# An antibody Fv against the helical face of an LXG protein

A phenylalanine lay in the middle of the site, its ring projecting from a helix right beside a glutamate. It belonged to the target, an LXG domain-containing protein from Bacillaceae.

Target sequence: MAQRLEQAEQQFLDNYKEFLQTIEEGIGSVAFFYREGFEENGDRLFTQMMEGFDSISTDSMTMLYVFSQKKELDAEMKAFYEKVEEAKRVQELPSIEEKMQRLTSEFMPAFQRWKILVDNVTD

Starting Fv: VH: QVQLVQSGAEVKKPGASVKVSCKAFGYTFTKTYMHWVRQAPGQGLEWVGWINPNSGDTRYAQKFQGRVTMTRDTSISTAYMELSRLRSDDTAVYYCARSNRGRRTRIGSWGQGTMVTVSS VL: DIQMTQSPSSVSASVGDRVTIACQASQYIMIFVNWYQQRPGKAPQLLIYAAWRLASGVPSRFSGSGSGTDFTLTINSLQPEDFATYYCQQLFNDPPTFGGGTKLEIK

A model of the two together, with the target as the first chain:
Amino acid sequence: MAQRLEQAEQQFLDNYKEFLQTIEEGIGSVAFFYREGFEENGDRLFTQMMEGFDSISTDSMTMLYVFSQKKELDAEMKAFYEKVEEAKRVQELPSIEEKMQRLTSEFMPAFQRWKILVDNVTD
Amino acid sequence: QVQLVQSGAEVKKPGASVKVSCKAFGYTFTKTYMHWVRQAPGQGLEWVGWINPNSGDTRYAQKFQGRVTMTRDTSISTAYMELSRLRSDDTAVYYCARSNRGRRTRIGSWGQGTMVTVSS
Amino acid sequence: DIQMTQSPSSVSASVGDRVTIACQASQYIMIFVNWYQQRPGKAPQLLIYAAWRLASGVPSRFSGSGSGTDFTLTINSLQPEDFATYYCQQLFNDPPTFGGGTKLEIK
């Protein structure tokens, strides 16, 4: 039991870091689509990326074990996931310029902060 | 360019062993895992196992446990899969495939396949 | 072991059609699904990784979606070279199991 939970926590953390790396790569692609005027492609990709976070509940037992051990890390996680919810509404913005600003000025900084915190998690 | 080149086709009798090689080019052999996947004629893909070329650690699918051995020679960037006590339902094309990052993500480079035929 | 249930097992379609192929995992696997194309007599080729990322050189008519347990590969405006067999694979846990495949045939 204890050994299996420790292994599961380690595997989850590795998978979560890989997921965040994939999100980071996707941000570049969304930015490219918006810069080139491919608004529909950008919206689709950005929405799919944000929906990826839905499969990773902040209340899951594994998320709790990995990220809620420290009070400040739990608060940072919840603050970041609020930004994810905001980003899901990107298609409601009236222009591609506003969508790019949402990506670069709101989501990207919050994401980079969260990624740094996650990358520094050790077992 | 990443390239995986496998050894040639084999014809074996039941009860024999076969050892398939996979030589890697165009990347640092020890940085990523090597997977082995097989495909019986007209059938789907079946994972056999992986090897971490850096450590030599392996993981095998349960149905092959005890019959498969995966090894590597880092000096020549080559992975090996040996399957023993062959039977007719081991007839398949055997592929090596590497992940591109980490242990198990984005398996993007595949060898050409090695046909292994087991017949009396 | 995580089971990957792929549907349909075969589909007939015409050049220009849109085709959707589904894959369902027996448990949550986040986004760790790959999609492969395999032409007769050839090795599989990676199309999609991480559920929705196109592999290098893959045409934009291919797309992936989904997270958690339900995943979809969509091919827009089928081309003659797209008639092949398609496989999903989960890479969340060992063993990294494959779906049963979907054979896409010309109508």

HC and LC mark the binder's heavy and light chains, and numbering runs sequentially along each chain rather than by an antibody scheme. All structures and effects on binding came from computational prediction, not from experiments. Each mutant was made from, and compared with, the best design so far, called the reference.

## CDR-L2 and its neighbours

Mutating LC Trp52 to Val was predicted to be damaging. The tryptophan had rested against target Thr22, Ile23, Leu45, Gln48 and Met49, whereas the mutant could not be placed reliably. Valine was probably too small to span this largely nonpolar patch.

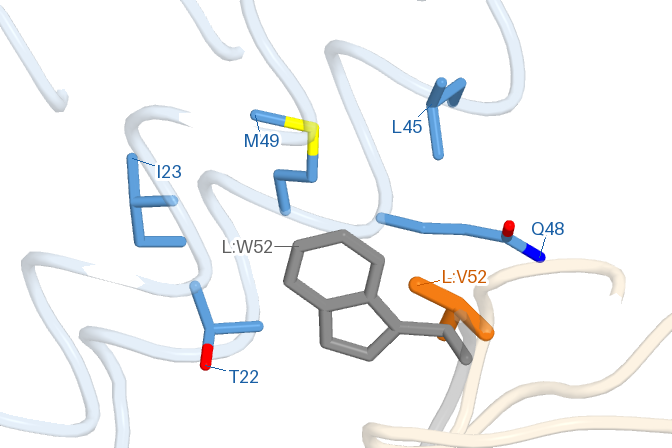
LC Trp52 to Val near target Thr22, Ile23, Leu45, Gln48 and Met49, with the old side chain gray, the new one orange and target residues blue. In every panel, a dashed line is a polar contact in that particular model; the text goes by what most predictions agree on, which may be fewer bonds.

LC Tyr49 to Lys together with LC Trp52 to Tyr gave a predicted loss. Framework residue LC Tyr49 had only grazed target Glu25, so losing the broad indole seemed the likelier cause. However, the mutations were not separated, and the mutant's binding position was uncertain.

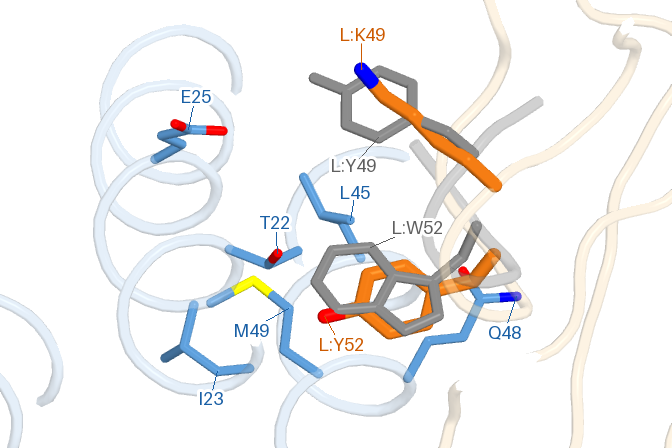
LC Trp52 to Tyr and LC Tyr49 to Lys, with target Thr22, Ile23, Glu25, Leu45, Gln48 and Met49.

With LC Ile31 to Met and LC Trp52 to Val, the modelled interface deteriorated. The CDR-L1 isoleucine had touched target Phe19 and Thr22. Again no dependable pose emerged, so the longer methionine did not rescue the valine mutant.

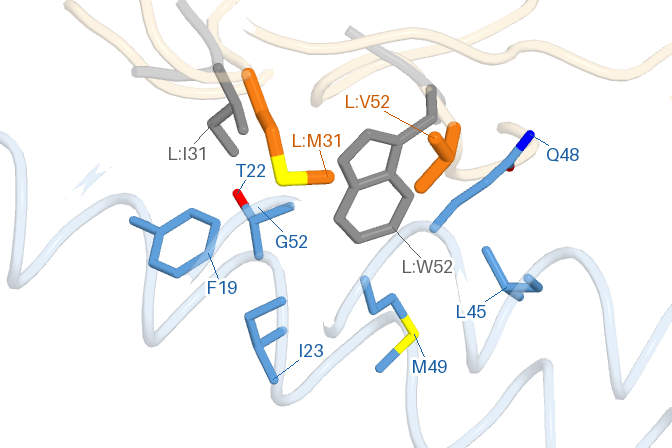
LC Trp52 to Val and LC Ile31 to Met, with target Phe19, Thr22, Ile23, Leu45 and Met49.

## The two CDR3 loops

HC Arg101 to Gly was predicted to be harmless, and the reference stayed unchanged. The arginine had formed a salt bridge with target Glu25, while glycine made no lasting contact. That bridge apparently contributed little on balance.

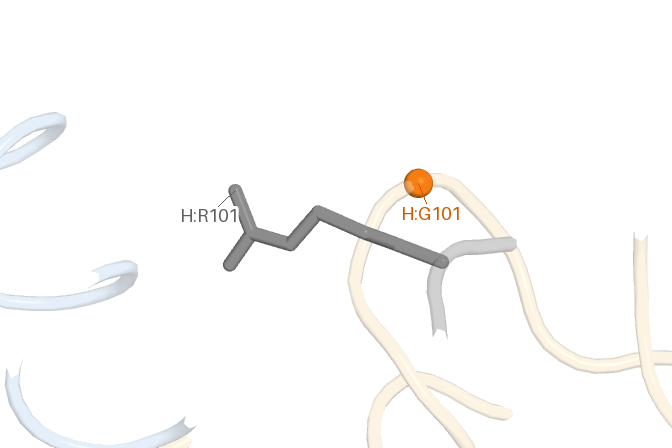
HC Arg101 to Gly, with the old binder laid onto the new pose and no target residue close enough to draw.

Changing LC Asn93 to Tyr was predicted to be harmful. The asparagine had hydrogen-bonded to target Gln11, and the mutant had no trustworthy placement. A bulky ring may have fitted poorly where a small amide had served.

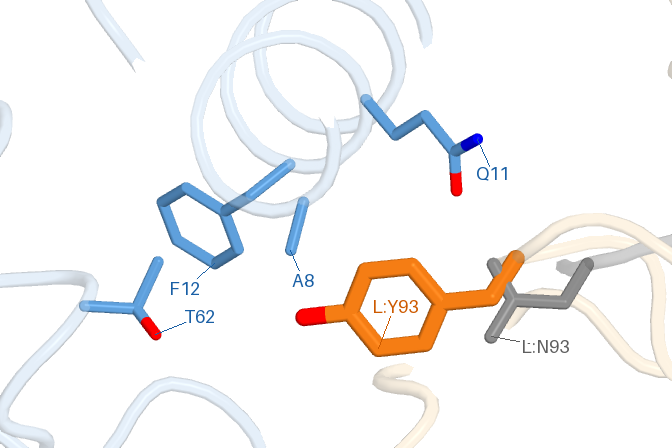
LC Asn93 to Tyr, with target Ala8, Gln11, Phe12 and Thr62.

HC Thr105 to His brought a predicted gain and became the reference. Threonine had touched and hydrogen-bonded to target Glu18. Histidine lay against both target Glu18 and Asn15, directing its hydrogen bond to the latter. Its ring plausibly covered more of the helix while remaining polar enough for these neighbours.

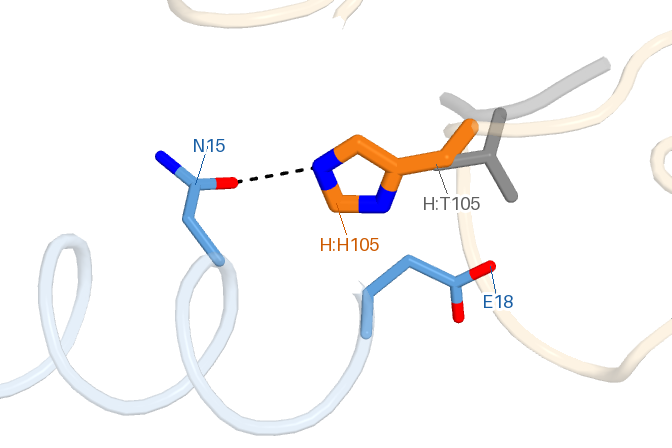
HC Thr105 to His, with target Asn15 and Glu18.

## CDR-L2, CDR-L1 and CDR-H3 along the helix

LC Arg53 to Met was predicted to be advantageous and was carried forward. Arginine had contacted target Thr22, formed a salt bridge with Glu25 and hydrogen-bonded to Ser29. Methionine gave up those polar bonds and settled against target Thr22, Glu25 and Gly26. Glycine leaves a shallow hollow on a helix, which may have suited a slim, uncharged side chain.

Elsewhere, HC His105 left target Asn15 and Glu18 to bond with Glu25. LC Tyr28 gained a hydrogen bond to the backbone of target Ser55, and LC Trp52 picked up contact with target Gln48.

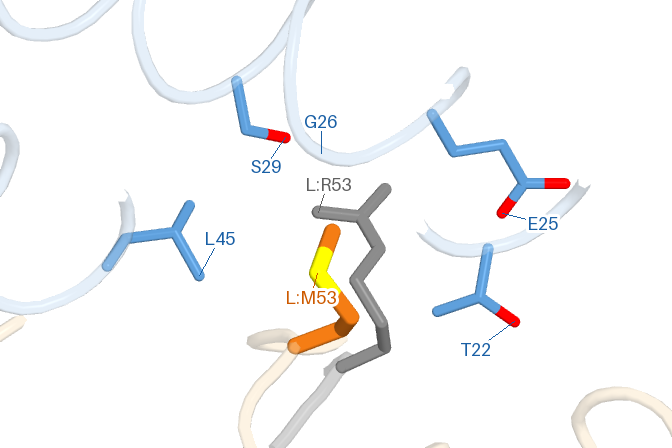
LC Arg53 to Met, with target Thr22, Glu25, Gly26, Ser29 and Leu45.

LC Met30 to Leu was predicted to be tolerated, but was not retained. Both side chains touched target Phe19 and Ile56, with leucine exchanging target Asn15 for Ser55, and LC Trp52 added a hydrogen bond to target Gln48. Either aliphatic residue seemed adequate here.

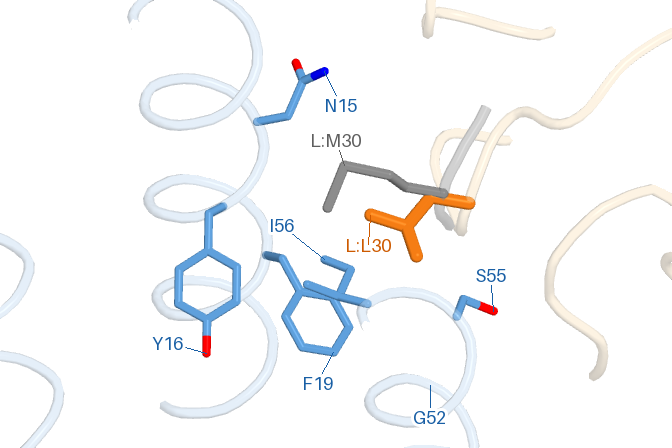
LC Met30 to Leu, with target Asn15, Phe19, Ser55 and Ile56.

Pairing HC Arg104 to His with LC Phe32 to Asn produced a predicted loss. The arginine had made a hydrogen bond to target Asn15 and a salt bridge to Glu18, and histidine held neither. The phenylalanine had covered those same residues, whereas asparagine only brushed target Asn15. LC Ile31 also lost target Thr22. Either mutation could have been responsible.

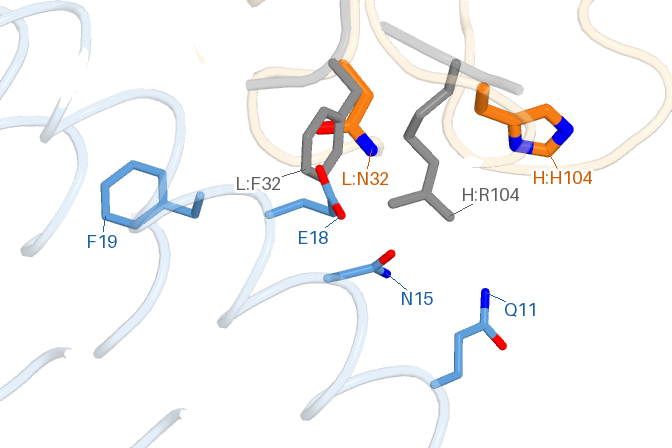
LC Phe32 to Asn and HC Arg104 to His, with target Gln11, Asn15, Glu18 and Phe19.

LC Phe32 to Tyr left predicted binding about level, so the reference stood. The ring stayed against target Glu18, and packing on target Asn15 gave way to hydrogen bonds with the backbone of Asn15 and Phe19. HC His105 lost its bond to target Glu25, perhaps offsetting them.

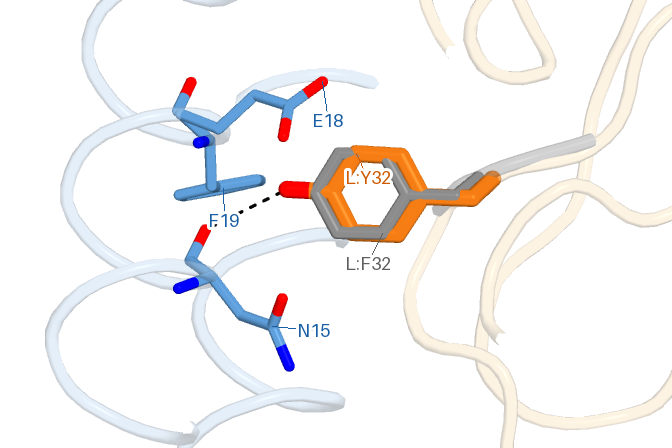
LC Phe32 to Tyr, with target Asn15, Glu18 and Phe19.

HC Arg103 to Tyr was predicted to be neutral and was not kept. Neither side chain engaged the target consistently in this background. HC His105 let go of target Glu25, and LC Met30 of target Phe19, without evident cost.

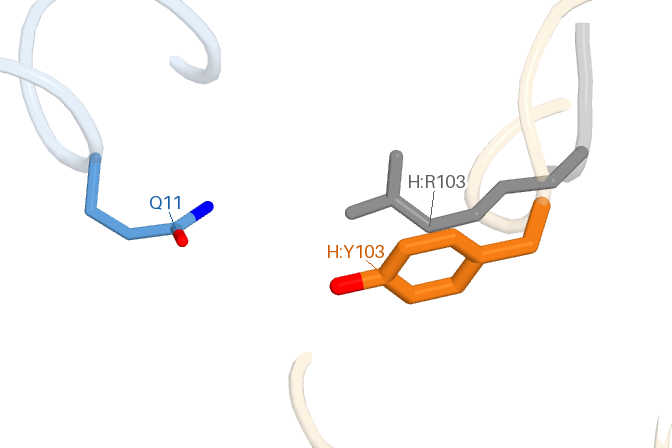
HC Arg103 to Tyr, with target Gln11.

On mutating LC Met53 to Phe, the modelled interface deteriorated. The ring kept target Thr22 and Gly26, left Glu25 and reached Leu45 and Met49. Other contacts were reshuffled: LC Ile31 lost target Thr22, LC Met30 traded target Phe19 for Phe12, LC Phe32 gained target Phe19, and HC His105 moved from target Glu25 to Glu18. The rigid ring may have disturbed a fit that flexible methionine allowed.

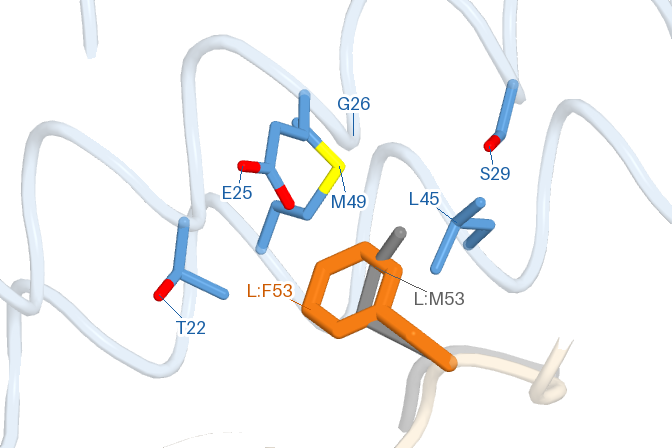
LC Met53 to Phe, with target Thr22, Glu25, Gly26, Leu45 and Met49.

## CDR-H3 and the acidic stripe

With HC Ser99 to Asn and HC Arg106 to Met, the modelled interface improved, and this mutant became the reference. Neither new residue had a persistent target contact, nor had the serine. Target Glu25 lost its salt bridges to HC Arg106 and HC Arg101 and its hydrogen bond to HC His105.

Instead, HC Arg103 paired with target Glu25 and leaned on Gln21, while HC Arg104 exchanged its bond to target Asn15 for a salt bridge with Asp14. The benefit was probably indirect, through a rearranged loop, and could not be assigned to either mutation alone.

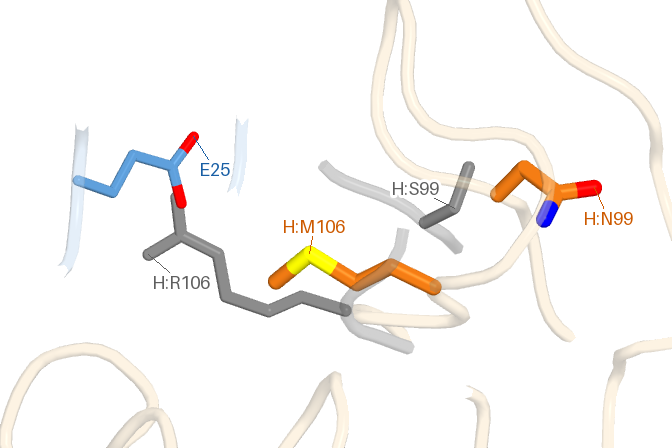
HC Arg106 to Met and HC Ser99 to Asn, with target Glu25.

HC Arg104 to Tyr was predicted to be harmful. Arginine had provided the salt bridge to target Asp14 and a backbone hydrogen bond with Glu18, while tyrosine found no stable partner. HC Arg103 also lost target Gln21 and Glu25, and HC His105 lost a bond to target Asn15. New bridges from HC Arg101 to target Glu18 and Glu25, and contact between LC Phe92 and target Asn15, did not compensate. The long cationic side chain may have held the loop in register.

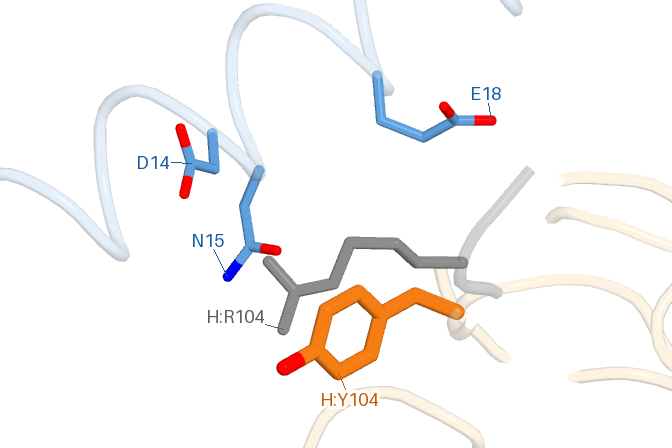
HC Arg104 to Tyr, with target Asp14, Asn15 and Glu18.

## The light-chain aromatics and their surroundings

LC Trp52 to Asn caused a large predicted loss. The indole had spanned target Ile23, Leu45, Gln48, Met49 and Gly52, and without it the Fv could not be positioned with confidence. A small polar amide presumably offered too little nonpolar surface, consistent with the earlier, smaller replacements here.

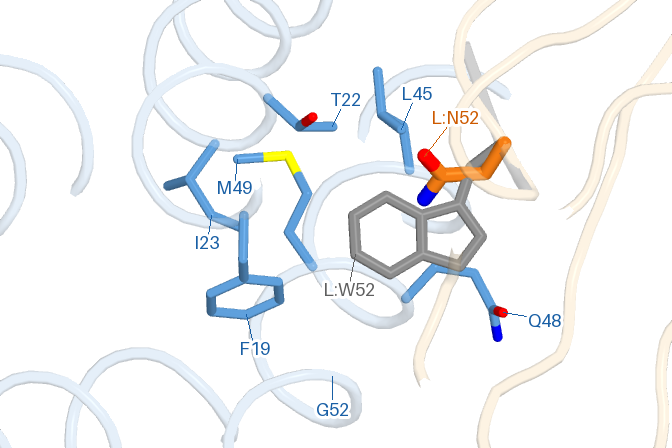
LC Trp52 to Asn, laid onto the earlier design's pose, with target Ile23, Leu45, Gln48, Met49 and Gly52.

HC Arg104 to Phe combined with LC Tyr28 to Phe was predicted to be severely damaging. HC Phe104 kept neither bond with target Asp14 and Glu18. LC Phe28 touched target Ser55 and Ile56 but, lacking a hydroxyl, lost the hydrogen bond to the Ser55 backbone. The pose shifted, HC Arg103 lost target Gln21 and Glu25, and HC His105 lost target Asn15. The loop changes echoed HC Arg104 to Tyr, but each mutation's share remained unknown.

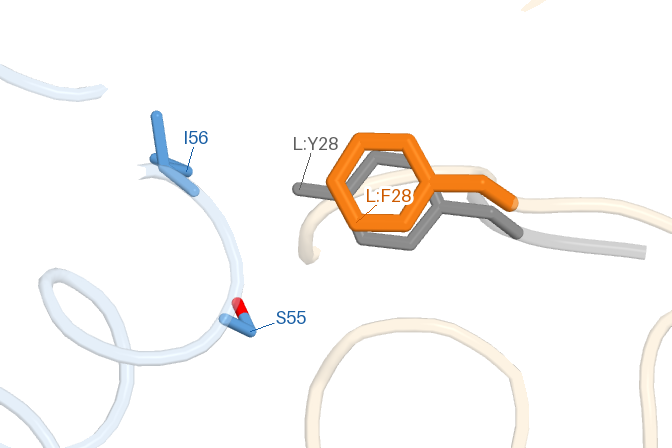
LC Tyr28 to Phe, with target Ser55 and Ile56.

For LC Phe32 to Lys, the result was a predicted loss. The ring had lain across target Asn15, Glu18 and Phe19, whereas lysine hydrogen-bonded to Asn15 and formed a salt bridge with Glu18. Meanwhile HC Arg104 lost target Asp14 and Glu18, and HC Arg103 lost target Gln21. Lysine may have competed with CDR-H3 while sacrificing aromatic packing.

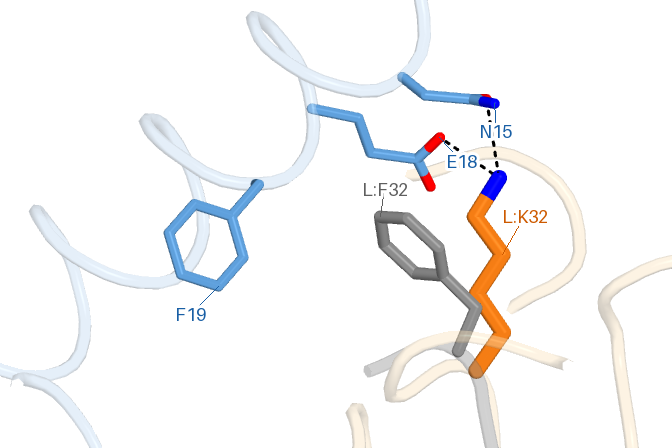
LC Phe32 to Lys, with target Asn15, Glu18 and Phe19.

## The whole interface

The best design carried HC Ser99 to Asn, HC Thr105 to His, HC Arg106 to Met and LC Arg53 to Met. It showed a large predicted gain over the start, with a confidently modelled interface.

Final Fv: VH: QVQLVQSGAEVKKPGASVKVSCKAFGYTFTKTYMHWVRQAPGQGLEWVGWINPNSGDTRYAQKFQGRVTMTRDTSISTAYMELSRLRSDDTAVYYCARNNRGRRHMIGSWGQGTMVTVSS VL: DIQMTQSPSSVSASVGDRVTIACQASQYIMIFVNWYQQRPGKAPQLLIYAAWMLASGVPSRFSGSGSGTDFTLTINSLQPEDFATYYCQQLFNDPPTFGGGTKLEIK

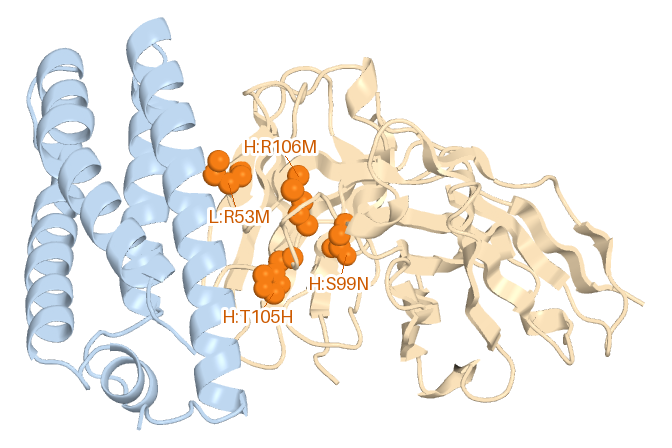
The final complex, with the target pale blue, the binder pale orange and side chains that differ from the start as orange spheres.

On the light chain, the predictions favored tryptophan at LC 52, over target Ile23, Leu45 and Met49, and flexible, uncharged methionine at LC 53, over target Gly26. They preferred an aromatic ring at LC 32 and a small amide at LC 93, facing target Gln11, and accepted methionine or leucine at LC 30.

Along the acidic stripe of target Asp14, Glu18 and Glu25, they favored arginine at HC 104 and histidine at HC 105, with HC Arg103 joining in once HC Asn99 and HC Met106 were present. They argued against shrinking LC 52, putting rings at LC 53, LC 93 or HC 104, and trading the LC 32 ring for a positive charge. Even on this acidic surface, an added salt bridge did not by itself mean better predicted binding.